Scientist: The target is a HIT domain-containing protein from Bacillales: MSNCPFCHPHLDPSQRIIAENDTCYFLMHDREQDVLVGSGVIVPKQHRATTFELTPTEWSDTYTLLHDAKSFLEETYGPDGYTLGWNVGTASNQTVPHAHLHIIPRYADGPHAGKGLRHWLKRPE

The starting binder is an antibody Fv: VH: EVQLEESGPELVKPGASVKISCKASGYTRISLQINWLRQKPGQGLEWIGWVLSKETFLNEKFKDKATLTADTSSSIVYMHLSSLTSDDNAVYFCTRDPIGIGKMYWGEGTLLTVSS VL: DILMTQTPLSLPVSLGDQASISCRSSQSLLDSGGNSRLEWYLQKPGQSPTLLIYKASTRLSGVPDRFSGSGSGTDFTLKISRVEAEDLGVYYCFQRMQYPLTFGAGTKLEVK

In silico complex, binder last:
């Protein structure tokens, strides 16, 4: 897809390619660092619309690269934990139709520390 | 803390090729982006391109001059410069652009002299 | 390609003076998030460049507060409120908005 930000991350100098392996990138965008320090995504290099379209090789490479990303983030930012997740489909607010695994470092002194995915999804609002 | 160690100065004849190396030490994985730049004598800086282990991206100006490669097992990246002329006289820097916030780590530079 | 034009190219000062360096880009450096993708570097003689300012106005940790960056879009300024001997060298502006990455020609800050 010519407009897809994850198919050609090298075309945006603010989209940093932090690490890669055979089928996946670990990306961090400069704009996201203002609020979510250390946040990034793991994406397949091939355009796959959702995580359910990942090949077994891409799944294995996602696993490997997540390990590398964790080591990098621990060394660089020293997070206290992580929120990891896929948003799949419009009901889950997937706004980029290219599969991406969010990696969001969490900090003990950060906003909303101690409040996880179920807290936010269970809110009556 | 990241350190970048470049290969030493090169003195070559016109028409030759040269391969300049940049070794990253300290953390991190070699797959982080390494940029190459040059600075001709008394002049400013030019961006040549970057390399990750599986990908490269070159400034179009250098597509017929430079080839970038990486050796992930040794954490060394290379820049191959071909068909050298005196126009290629410069200091060549490798830089590592760490995560997201604009701080770059710079090698000490490699002086290339193409003698007439 | 985005052309970066610095003025002046040479800036002689007395120590303790204020210094001001201008950088203009041929295209807007303002990204979709409202940040100008403009950086300022200092290269001291015989050394590699070092980053001072990113996103046009944000000082890198450890950079003295006598350095300030301002501007947005296409017009940018670096100011040094009281020049010290350690500030002498060549200053470059640099854009990270689009490839190819490009630098200004440099401004040499030197004692008159």
């Amino acid at each position: 897809m010519s407009n897809c930000p994850f198919c050609h991350p090298h075309l945006d100098p603010s989209q940093r390619i932090i690490a890669e392996n055979d089928t996946c990138y670990f990306l961090m965008h400069d704009r996201e660092q203002d609020v979510l320090v250390g946040s990034g995504v793991i994406v397949p290099k091939q355009h796959r619309a959702t995580t359910f379209e990942l090949t077994p090789t891409e799944w294995s490479d996602t696993y490997t690269l997540l390990h590398d990303a964790k080591s990098f983030l621990e060394e660089t930012y020293g997070p206290d934990g992580y929120t990891l997740g896929w948003n799949v489909g419009t009901a889950s607010n997937q706004t980029v139709p290219h599969a991406h695994l969010h990696i969001i470092p969490r900090y003990a002194d950060g906003p909303h520390a101690g409040k996880g995915l179920r807290h936010w999804l269970k809110r009556p609002e | 803390e990241v350190q970048l160690e470049e290969s030493g100065p090169e003195l070559v004849k016109p028409g030759a090729s040269v391969k300049i190396s940049c070794k990253a030490s300290g953390y991190t994985r070699i797959s982080l982006q390494i940029n190459w730049l040059r600075q001709k004598p008394g002049q400013g800086l030019e961006w040549i391109g970057w390399v990750l282990s599986k990908e490269t991206f070159l400034n179009e100006k250098f597509k017929d001059k430079a080839t970038l490669t990486a050796d992930t097992s040794s954490s060394i990246v290379y820049m191959h410069l071909s068909s050298l002329t005196s126009d290629d006289n410069a200091v060549y820097f490798c830089t590592r652009d760490p995560i997201g916030i604009g701080k770059m780590y710079w090698g000490e530079g490699t002086l290339l002299t193409v003698s007439s | 390609d985005i052309l970066m034009t610095q003025t002046p190219l040479s800036l002689p000062v007395s120590l303790g003076d204020q210094a001001s360096i201008s950088c203009r880009s041929s295209q807007s450096l303002l990204d979709s998030g409202g940040n100008s993708r403009l950086e300022w570097y200092l290269q001291k003689p015989g050394q590699s460049p070092t980053l001072l300012i990113y996103k046009a106005s944000t000082r890198l940790s450890g950079v003295p507060d006598r350095f300030s960056g301002s501007g947005s879009g296409t017009d940018f300024t670096l100011k040094i409120s009281r020049v010290e001997a350690e500030d002498l060298g060549v200053y470059y502006c640099f854009q990270r908005m689009q490839y190819p990455l490009t630098f200004g020609a440099g401004t040499k800050l030197e004692v008159k």

Where do they meet?

Colleague: The structures and outcomes here are all computed, not measured. Numbering runs sequentially along each chain, without an antibody scheme. The heavy chain covers a target strand carrying Arg16, Ile17, Ile18 and Glu20, and a helix carrying Asp68, Phe72 and Glu75. The light chain meets the target around His10 to Ser14 and a charged patch of Asp30, Arg31 and Asp34.

Scientist: In the first round, are heavy-chain Leu52→Met and light-chain Asn35→Ser likely to strengthen binding?

Colleague: No, they are probably neutral, so the start remains the parent sequence, our best so far. In CDR-H2, methionine keeps leucine's contact with target Ile17 but not Glu20, and nearby backbone hydrogen bonds to Glu20 disappear. In CDR-L1, serine gains a hydrogen bond to target Asp34, which may offset those losses.

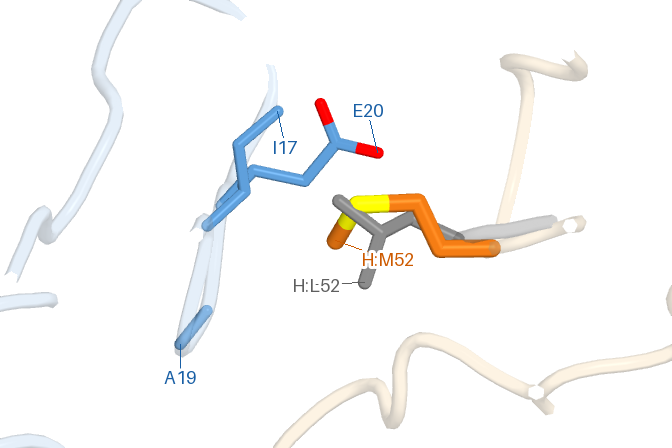
Heavy-chain Leu52→Met, with the old side chain gray, the new one orange, and target Ile17, Ala19 and Glu20 blue. These views use one predicted model apiece and draw its polar contacts as dashes; the text follows the consensus of the predictions, so the two can differ.

Scientist: Does the variant with heavy-chain Leu52→Val and Ser53→Arg plus light-chain Tyr99→Leu outperform the parent sequence?

Colleague: No, it is predicted to underperform badly, and is dropped. In the parent, the CDR-L3 tyrosine lies against target His10, Leu11 and Pro13, the leucine meets target Ile17 and Glu20, and the serine grazes Glu20. The variant cannot be placed reliably on the target. Losing the aromatic ring may matter, but the swaps can't be separated.

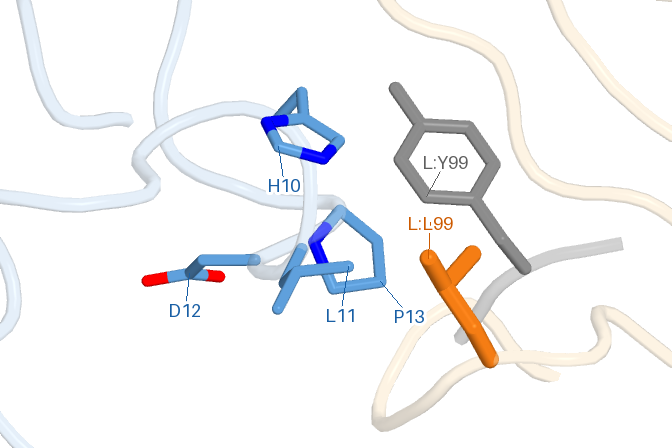
Light-chain Tyr99→Leu beside target His10, Leu11, Asp12 and Pro13.

Scientist: If we introduce heavy-chain Asp97→Gln with light-chain Gly33→Trp, Lys55→Tyr and Met97→Phe, should we expect improvement?

Colleague: No, expect no meaningful change, and the parent stays. Replacing the CDR-H3 aspartate and CDR-L2 lysine removes their salt bridges to target Arg16 and Asp34, respectively. Tryptophan rests on target Arg31, which glycine hardly reaches, perhaps compensating. Phenylalanine, like methionine, only brushes target Pro13.

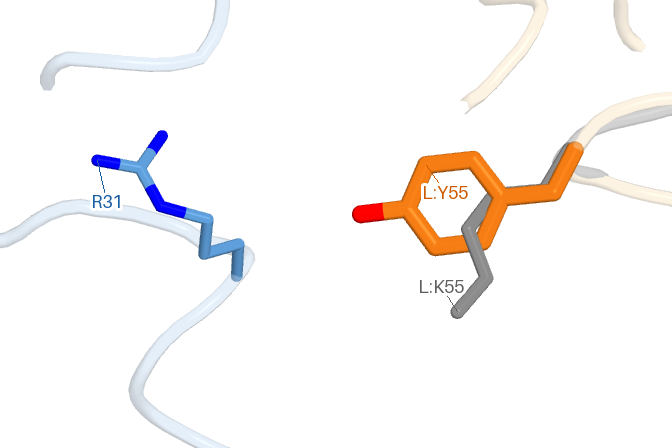
Light-chain Lys55→Tyr near target Arg31, with the old binder overlaid on the new pose.

Scientist: Can you tell me whether light-chain Arg96→Phe improves or worsens binding?

Colleague: Neither; the prediction looks neutral, so it isn't kept. This CDR-L3 arginine lies against target Pro13 and Arg16, putting positive charges close together. Phenylalanine removes that repulsion but makes only glancing contact, while light-chain Arg37 trades its salt bridge from target Asp30 to Asp12. The effects may cancel.

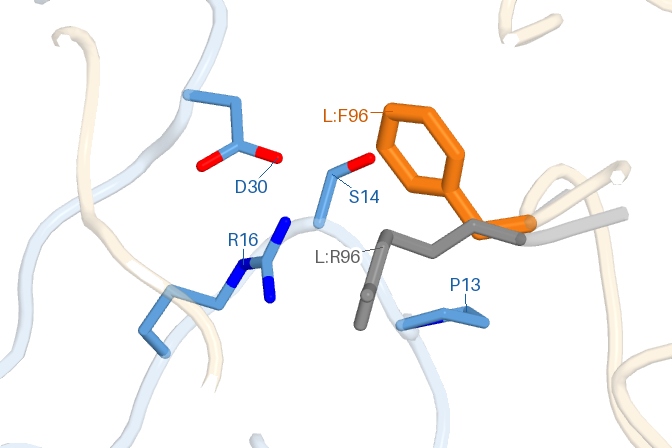
Light-chain Arg96→Phe with target Pro13, Ser14, Arg16 and Asp30.

Scientist: Are heavy-chain Ser31→Tyr and Gly100→Arg likely to strengthen binding?

Colleague: No, they are predicted to be neutral, and neither is retained. The CDR-H1 tyrosine, like serine, merely skims the target strand around Ile18. In CDR-H3, glycine makes little contact, whereas arginine reaches target Thr76 and Tyr77 and hydrogen-bonds to the Thr76 backbone. The contacts don't explain why that brings no benefit.

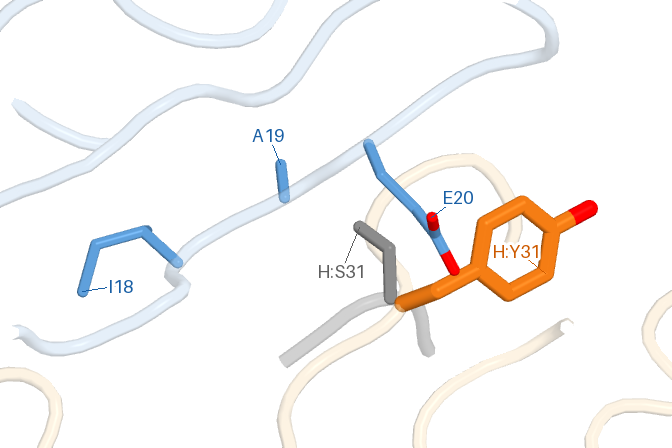
Heavy-chain Ser31→Tyr alongside target Ile18, Ala19 and Glu20.

Scientist: Does the variant with heavy-chain Thr28→Ser and Pro98→Asp outperform the parent sequence?

Colleague: Yes, it is predicted to, and both swaps carry forward. Their own contacts explain little: the CDR-H1 serine loses threonine's faint touch on target Glu75, and aspartate, like proline, only grazes target Arg16. Elsewhere, the heavy-chain Gly100 backbone gains a hydrogen bond to target Asp30, and light-chain Asn35 bonds to target Asp34. Removing proline might let CDR-H3 settle differently, though neither swap is tested alone.

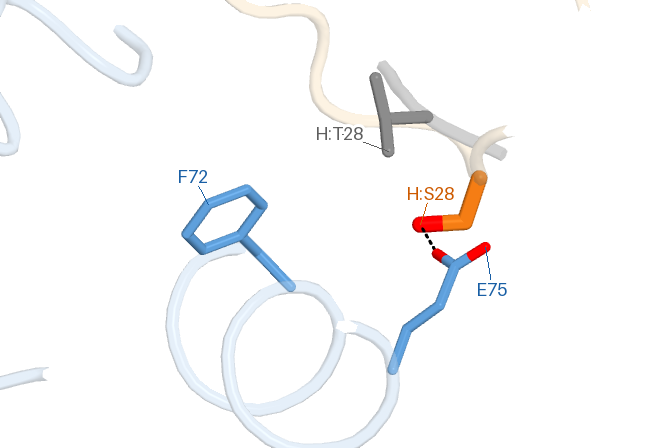
Heavy-chain Thr28→Ser near target Phe72 and Glu75.

Scientist: If we introduce heavy-chain Ser31→Ile, Glu55→Thr and Gly102→Arg with light-chain Arg96→Asn, should the binder improve?

Colleague: Yes, improvement is expected, and this becomes the parent sequence. The CDR-H2 glutamate hydrogen-bonds to target Tyr25 but sits near the similarly negative Glu20. Threonine gives up Tyr25 and hydrogen-bonds to Glu20 instead. Asparagine removes a positive charge near target Arg16, although the new CDR-H3 arginine adds one. Isoleucine, like serine, scarcely meets target Ile18. Better charge matching around Glu20 is plausible, but the credit belongs to the set.

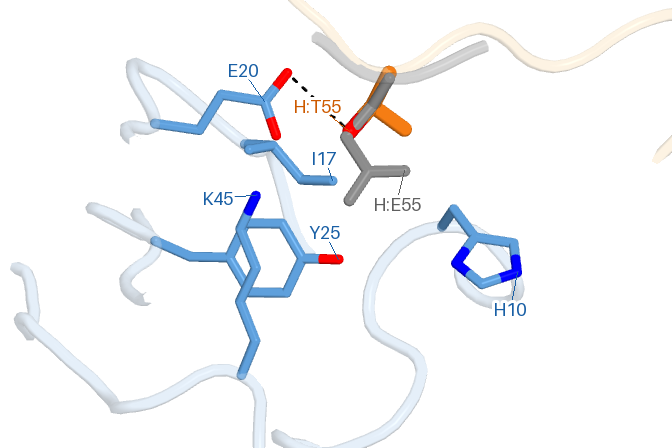
Heavy-chain Glu55→Thr among target His10, Ile17, Glu20, Tyr25 and Lys45.

Scientist: Do heavy-chain Leu32→Met and Asp97→Tyr with light-chain Gln98→Phe improve or worsen binding?

Colleague: They worsen predicted binding, so the parent stands. Methionine keeps leucine's contact with target Phe72 but loses Ile18. Tyrosine leans on target Arg16 without aspartate's salt bridge, and phenylalanine is as peripheral to target Pro13 as glutamine. Heavy-chain Ser28 and Ile99 also lose backbone hydrogen bonds to target Glu75 and Tyr77. The salt bridge may not be the whole explanation, since an earlier round loses it without a decline.

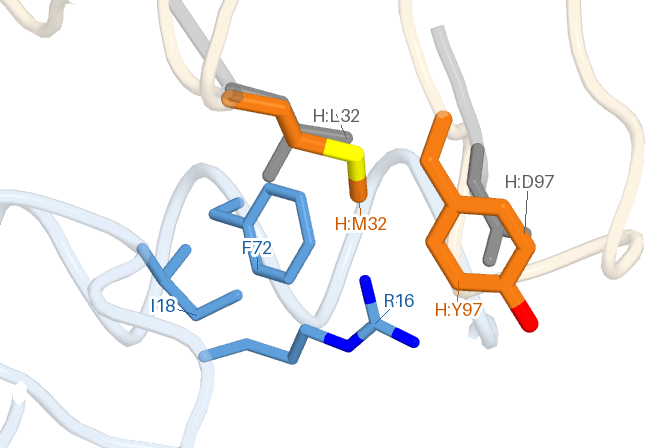
Heavy-chain Leu32→Met and Asp97→Tyr with target Arg16, Ile18 and Phe72.

Scientist: Is heavy-chain Gly100→Arg on its own likely to strengthen binding?

Colleague: No, it is computed to be neutral, so glycine stays. Arginine again lies against target Thr76 and Tyr77 and bonds to the Thr76 backbone, where glycine offers little. But neighboring heavy-chain Ile99 loses its contacts with target Asp30, Gln33 and Tyr77, suggesting that the loop trades one grip for another.

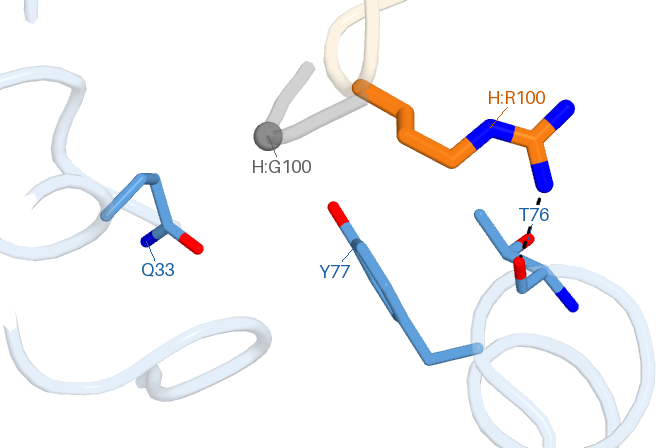
Heavy-chain Gly100→Arg beside target Gln33, Thr76 and Tyr77.

Scientist: Does the light-chain Tyr99→Asp variant outperform the parent sequence?

Colleague: No, its predicted binding is far worse, and it is discarded. Tyrosine covers target His10, Leu11 and Pro13; with aspartate, no dependable bound arrangement emerges. This time the swap is isolated. Together with the round that puts leucine here, it suggests that this surface favors a broad aromatic ring, which suits stacking against histidine and proline.

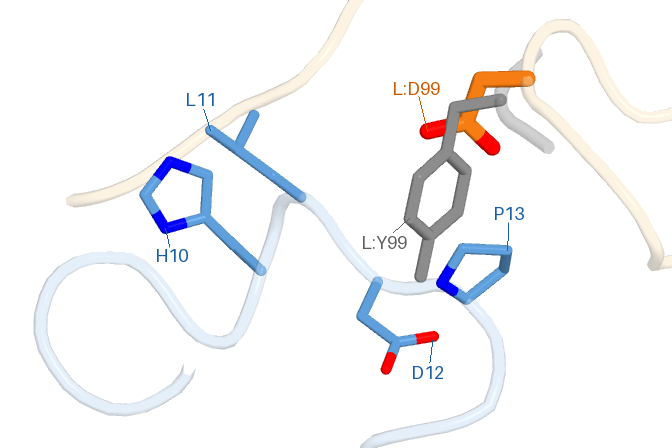
Light-chain Tyr99→Asp with target His10, Leu11, Asp12 and Pro13.

Scientist: If we introduce heavy-chain Leu32→Ser and Leu52→Ala with light-chain Met97→Leu, should we expect improvement?

Colleague: Yes, improvement is expected, and all three join the parent sequence. Serine exchanges leucine's packing against target Ile18 and Phe72 for a backbone-to-backbone hydrogen bond with Ile18. Alanine preserves contact with target Ile17, and the light-chain position still only brushes target Pro13. Heavy-chain Gln33 now meets target Arg16 and bonds to the Ile17 backbone. The smaller side chains may let CDR-H1 approach the strand, though no single swap can be credited.

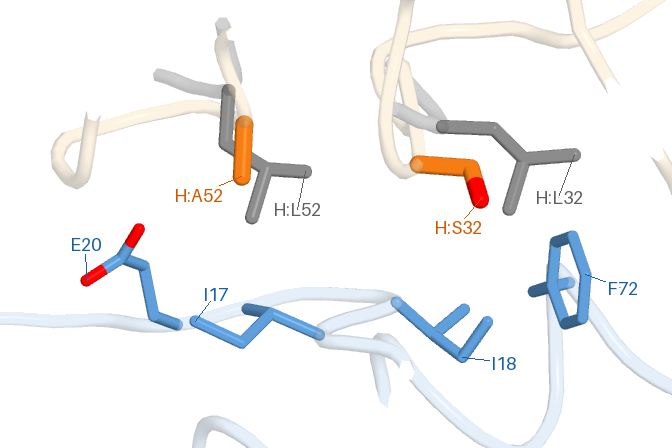
Heavy-chain Leu52→Ala and Leu32→Ser with target Ile17, Ile18, Glu20 and Phe72.

Scientist: Can you tell me whether heavy-chain Ile101→Leu improves or worsens binding?

Colleague: It improves modelled binding and is kept. This CDR-H3 isoleucine rests on target Tyr77, while leucine reaches Thr76 too. They are equally large and both hydrophobic, so the different branching probably fits better. Farther away, heavy-chain Ser32 and Gln33 gain hydrogen bonds to the target backbone at Ile18 and Ile17.

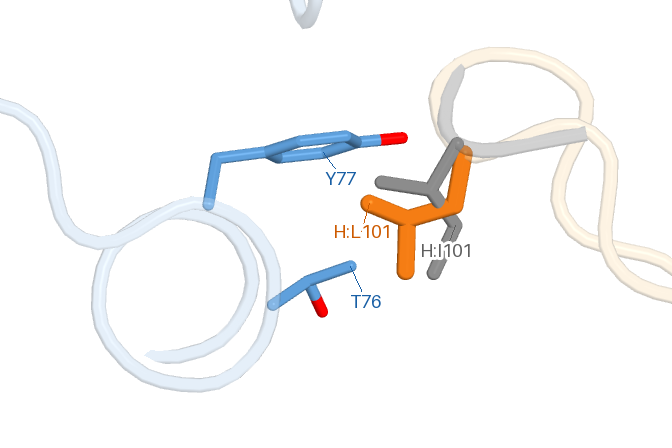
Heavy-chain Ile101→Leu next to target Thr76 and Tyr77.

Scientist: Are light-chain Asp31→Gln, Ser32→Gln and Gly33→Asp likely to strengthen binding?

Colleague: No, they are predicted to weaken it, so the parent stays. In CDR-L1, light-chain Gln31 bonds to target Ser14, whereas the original aspartate only grazes target Arg31. However, serine's hydrogen bond to Arg31 disappears, and replacing glycine puts a negative charge near target Asp34. Heavy-chain Arg102 and light-chain Lys55 also lose salt bridges to target Asp30. Disturbing this charged network probably outweighs the gain.

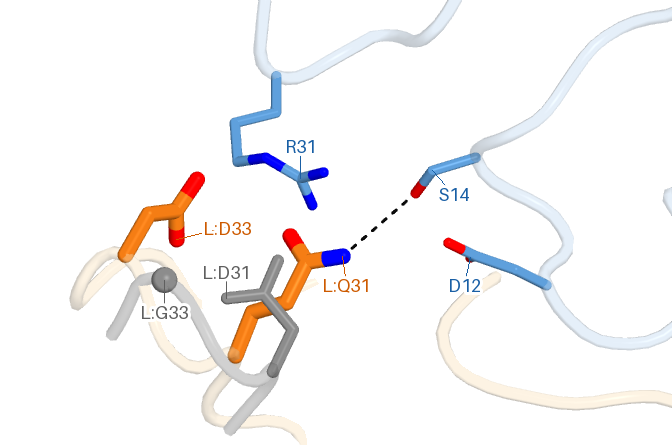
Light-chain Asp31→Gln and Gly33→Asp near target Asp12, Ser14 and Arg31.

Scientist: Does the heavy-chain Ile30→Val variant outperform the parent sequence?

Colleague: No, they are predicted to perform alike, so isoleucine remains. Both CDR-H1 residues touch target Ala19, but valine exchanges target Asp68 for Ile18 and Phe72. Either branched hydrophobic side chain seems acceptable.

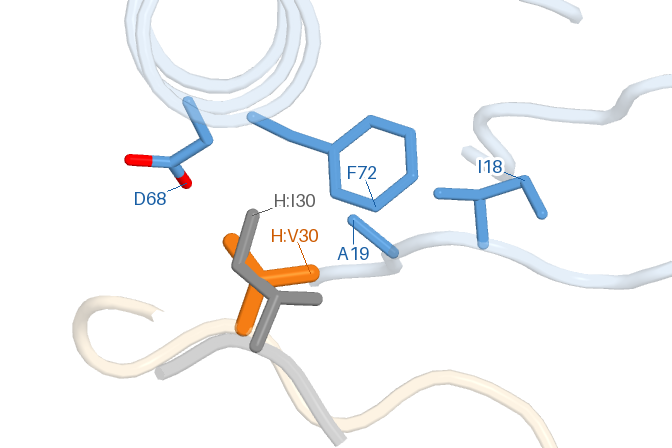
Heavy-chain Ile30→Val among target Ile18, Ala19, Asp68 and Phe72.

Scientist: Which design comes out best overall?

Colleague: The current parent sequence, predicted to bind far better than the start: VH: EVQLEESGPELVKPGASVKISCKASGYSRIISQINWLRQKPGQGLEWIGWVASKTTFLNEKFKDKATLTADTSSSIVYMHLSSLTSDDNAVYFCTRDDIGLRKMYWGEGTLLTVSS VL: DILMTQTPLSLPVSLGDQASISCRSSQSLLDSGGNSRLEWYLQKPGQSPTLLIYKASTRLSGVPDRFSGSGSGTDFTLKISRVEAEDLGVYYCFQNLQYPLTFGAGTKLEVK

It carries heavy-chain Thr28→Ser, Ser31→Ile, Leu32→Ser, Leu52→Ala, Glu55→Thr, Pro98→Asp, Ile101→Leu and Gly102→Arg, plus light-chain Arg96→Asn and Met97→Leu. Its interface is modelled with confidence.

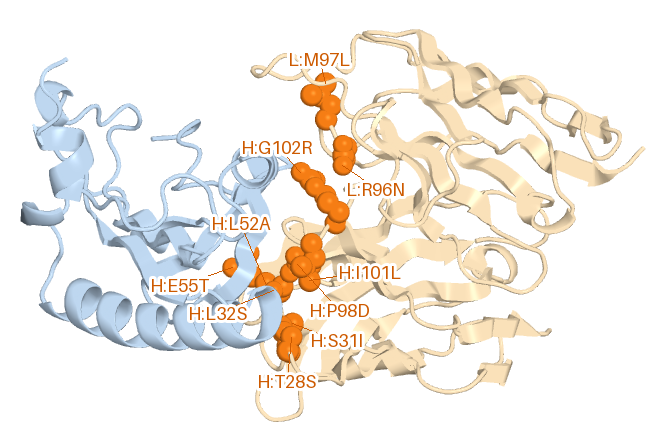
The whole final complex, with the target pale blue, the binder pale orange and side chains that differ from the start as orange spheres.

Scientist: So what does this target want from a binder?

Colleague: The predictions favor an aromatic residue, light-chain Tyr99, against target His10 and Pro13, with heavy-chain Trp50 and Phe57 also on His10. Along the target strand from Ile17 to Glu20, they favor small or neutral polar residues: heavy-chain Ser32, Gln33 and Thr55 for hydrogen bonds, and heavy-chain Ala52 for compact packing. Hydrophobic heavy-chain Ile99 covers target Met28, while heavy-chain Leu101 fits target Thr76 and Tyr77.

Charges are paired in the favored design. Heavy-chain Asp97 meets target Arg16, heavy-chain Lys54 meets target Asp22, and heavy-chain Arg102 joins light-chain Arg37 and Lys55 at the target's Asp30 and Asp34 patch.

The predictions argue most clearly against replacing light-chain Tyr99 with a small charged residue. More tentatively, since those swaps come in groups, they discourage acidic side chains beside target Glu20 or Asp34, and bulk that adds contacts while displacing existing hydrogen bonds.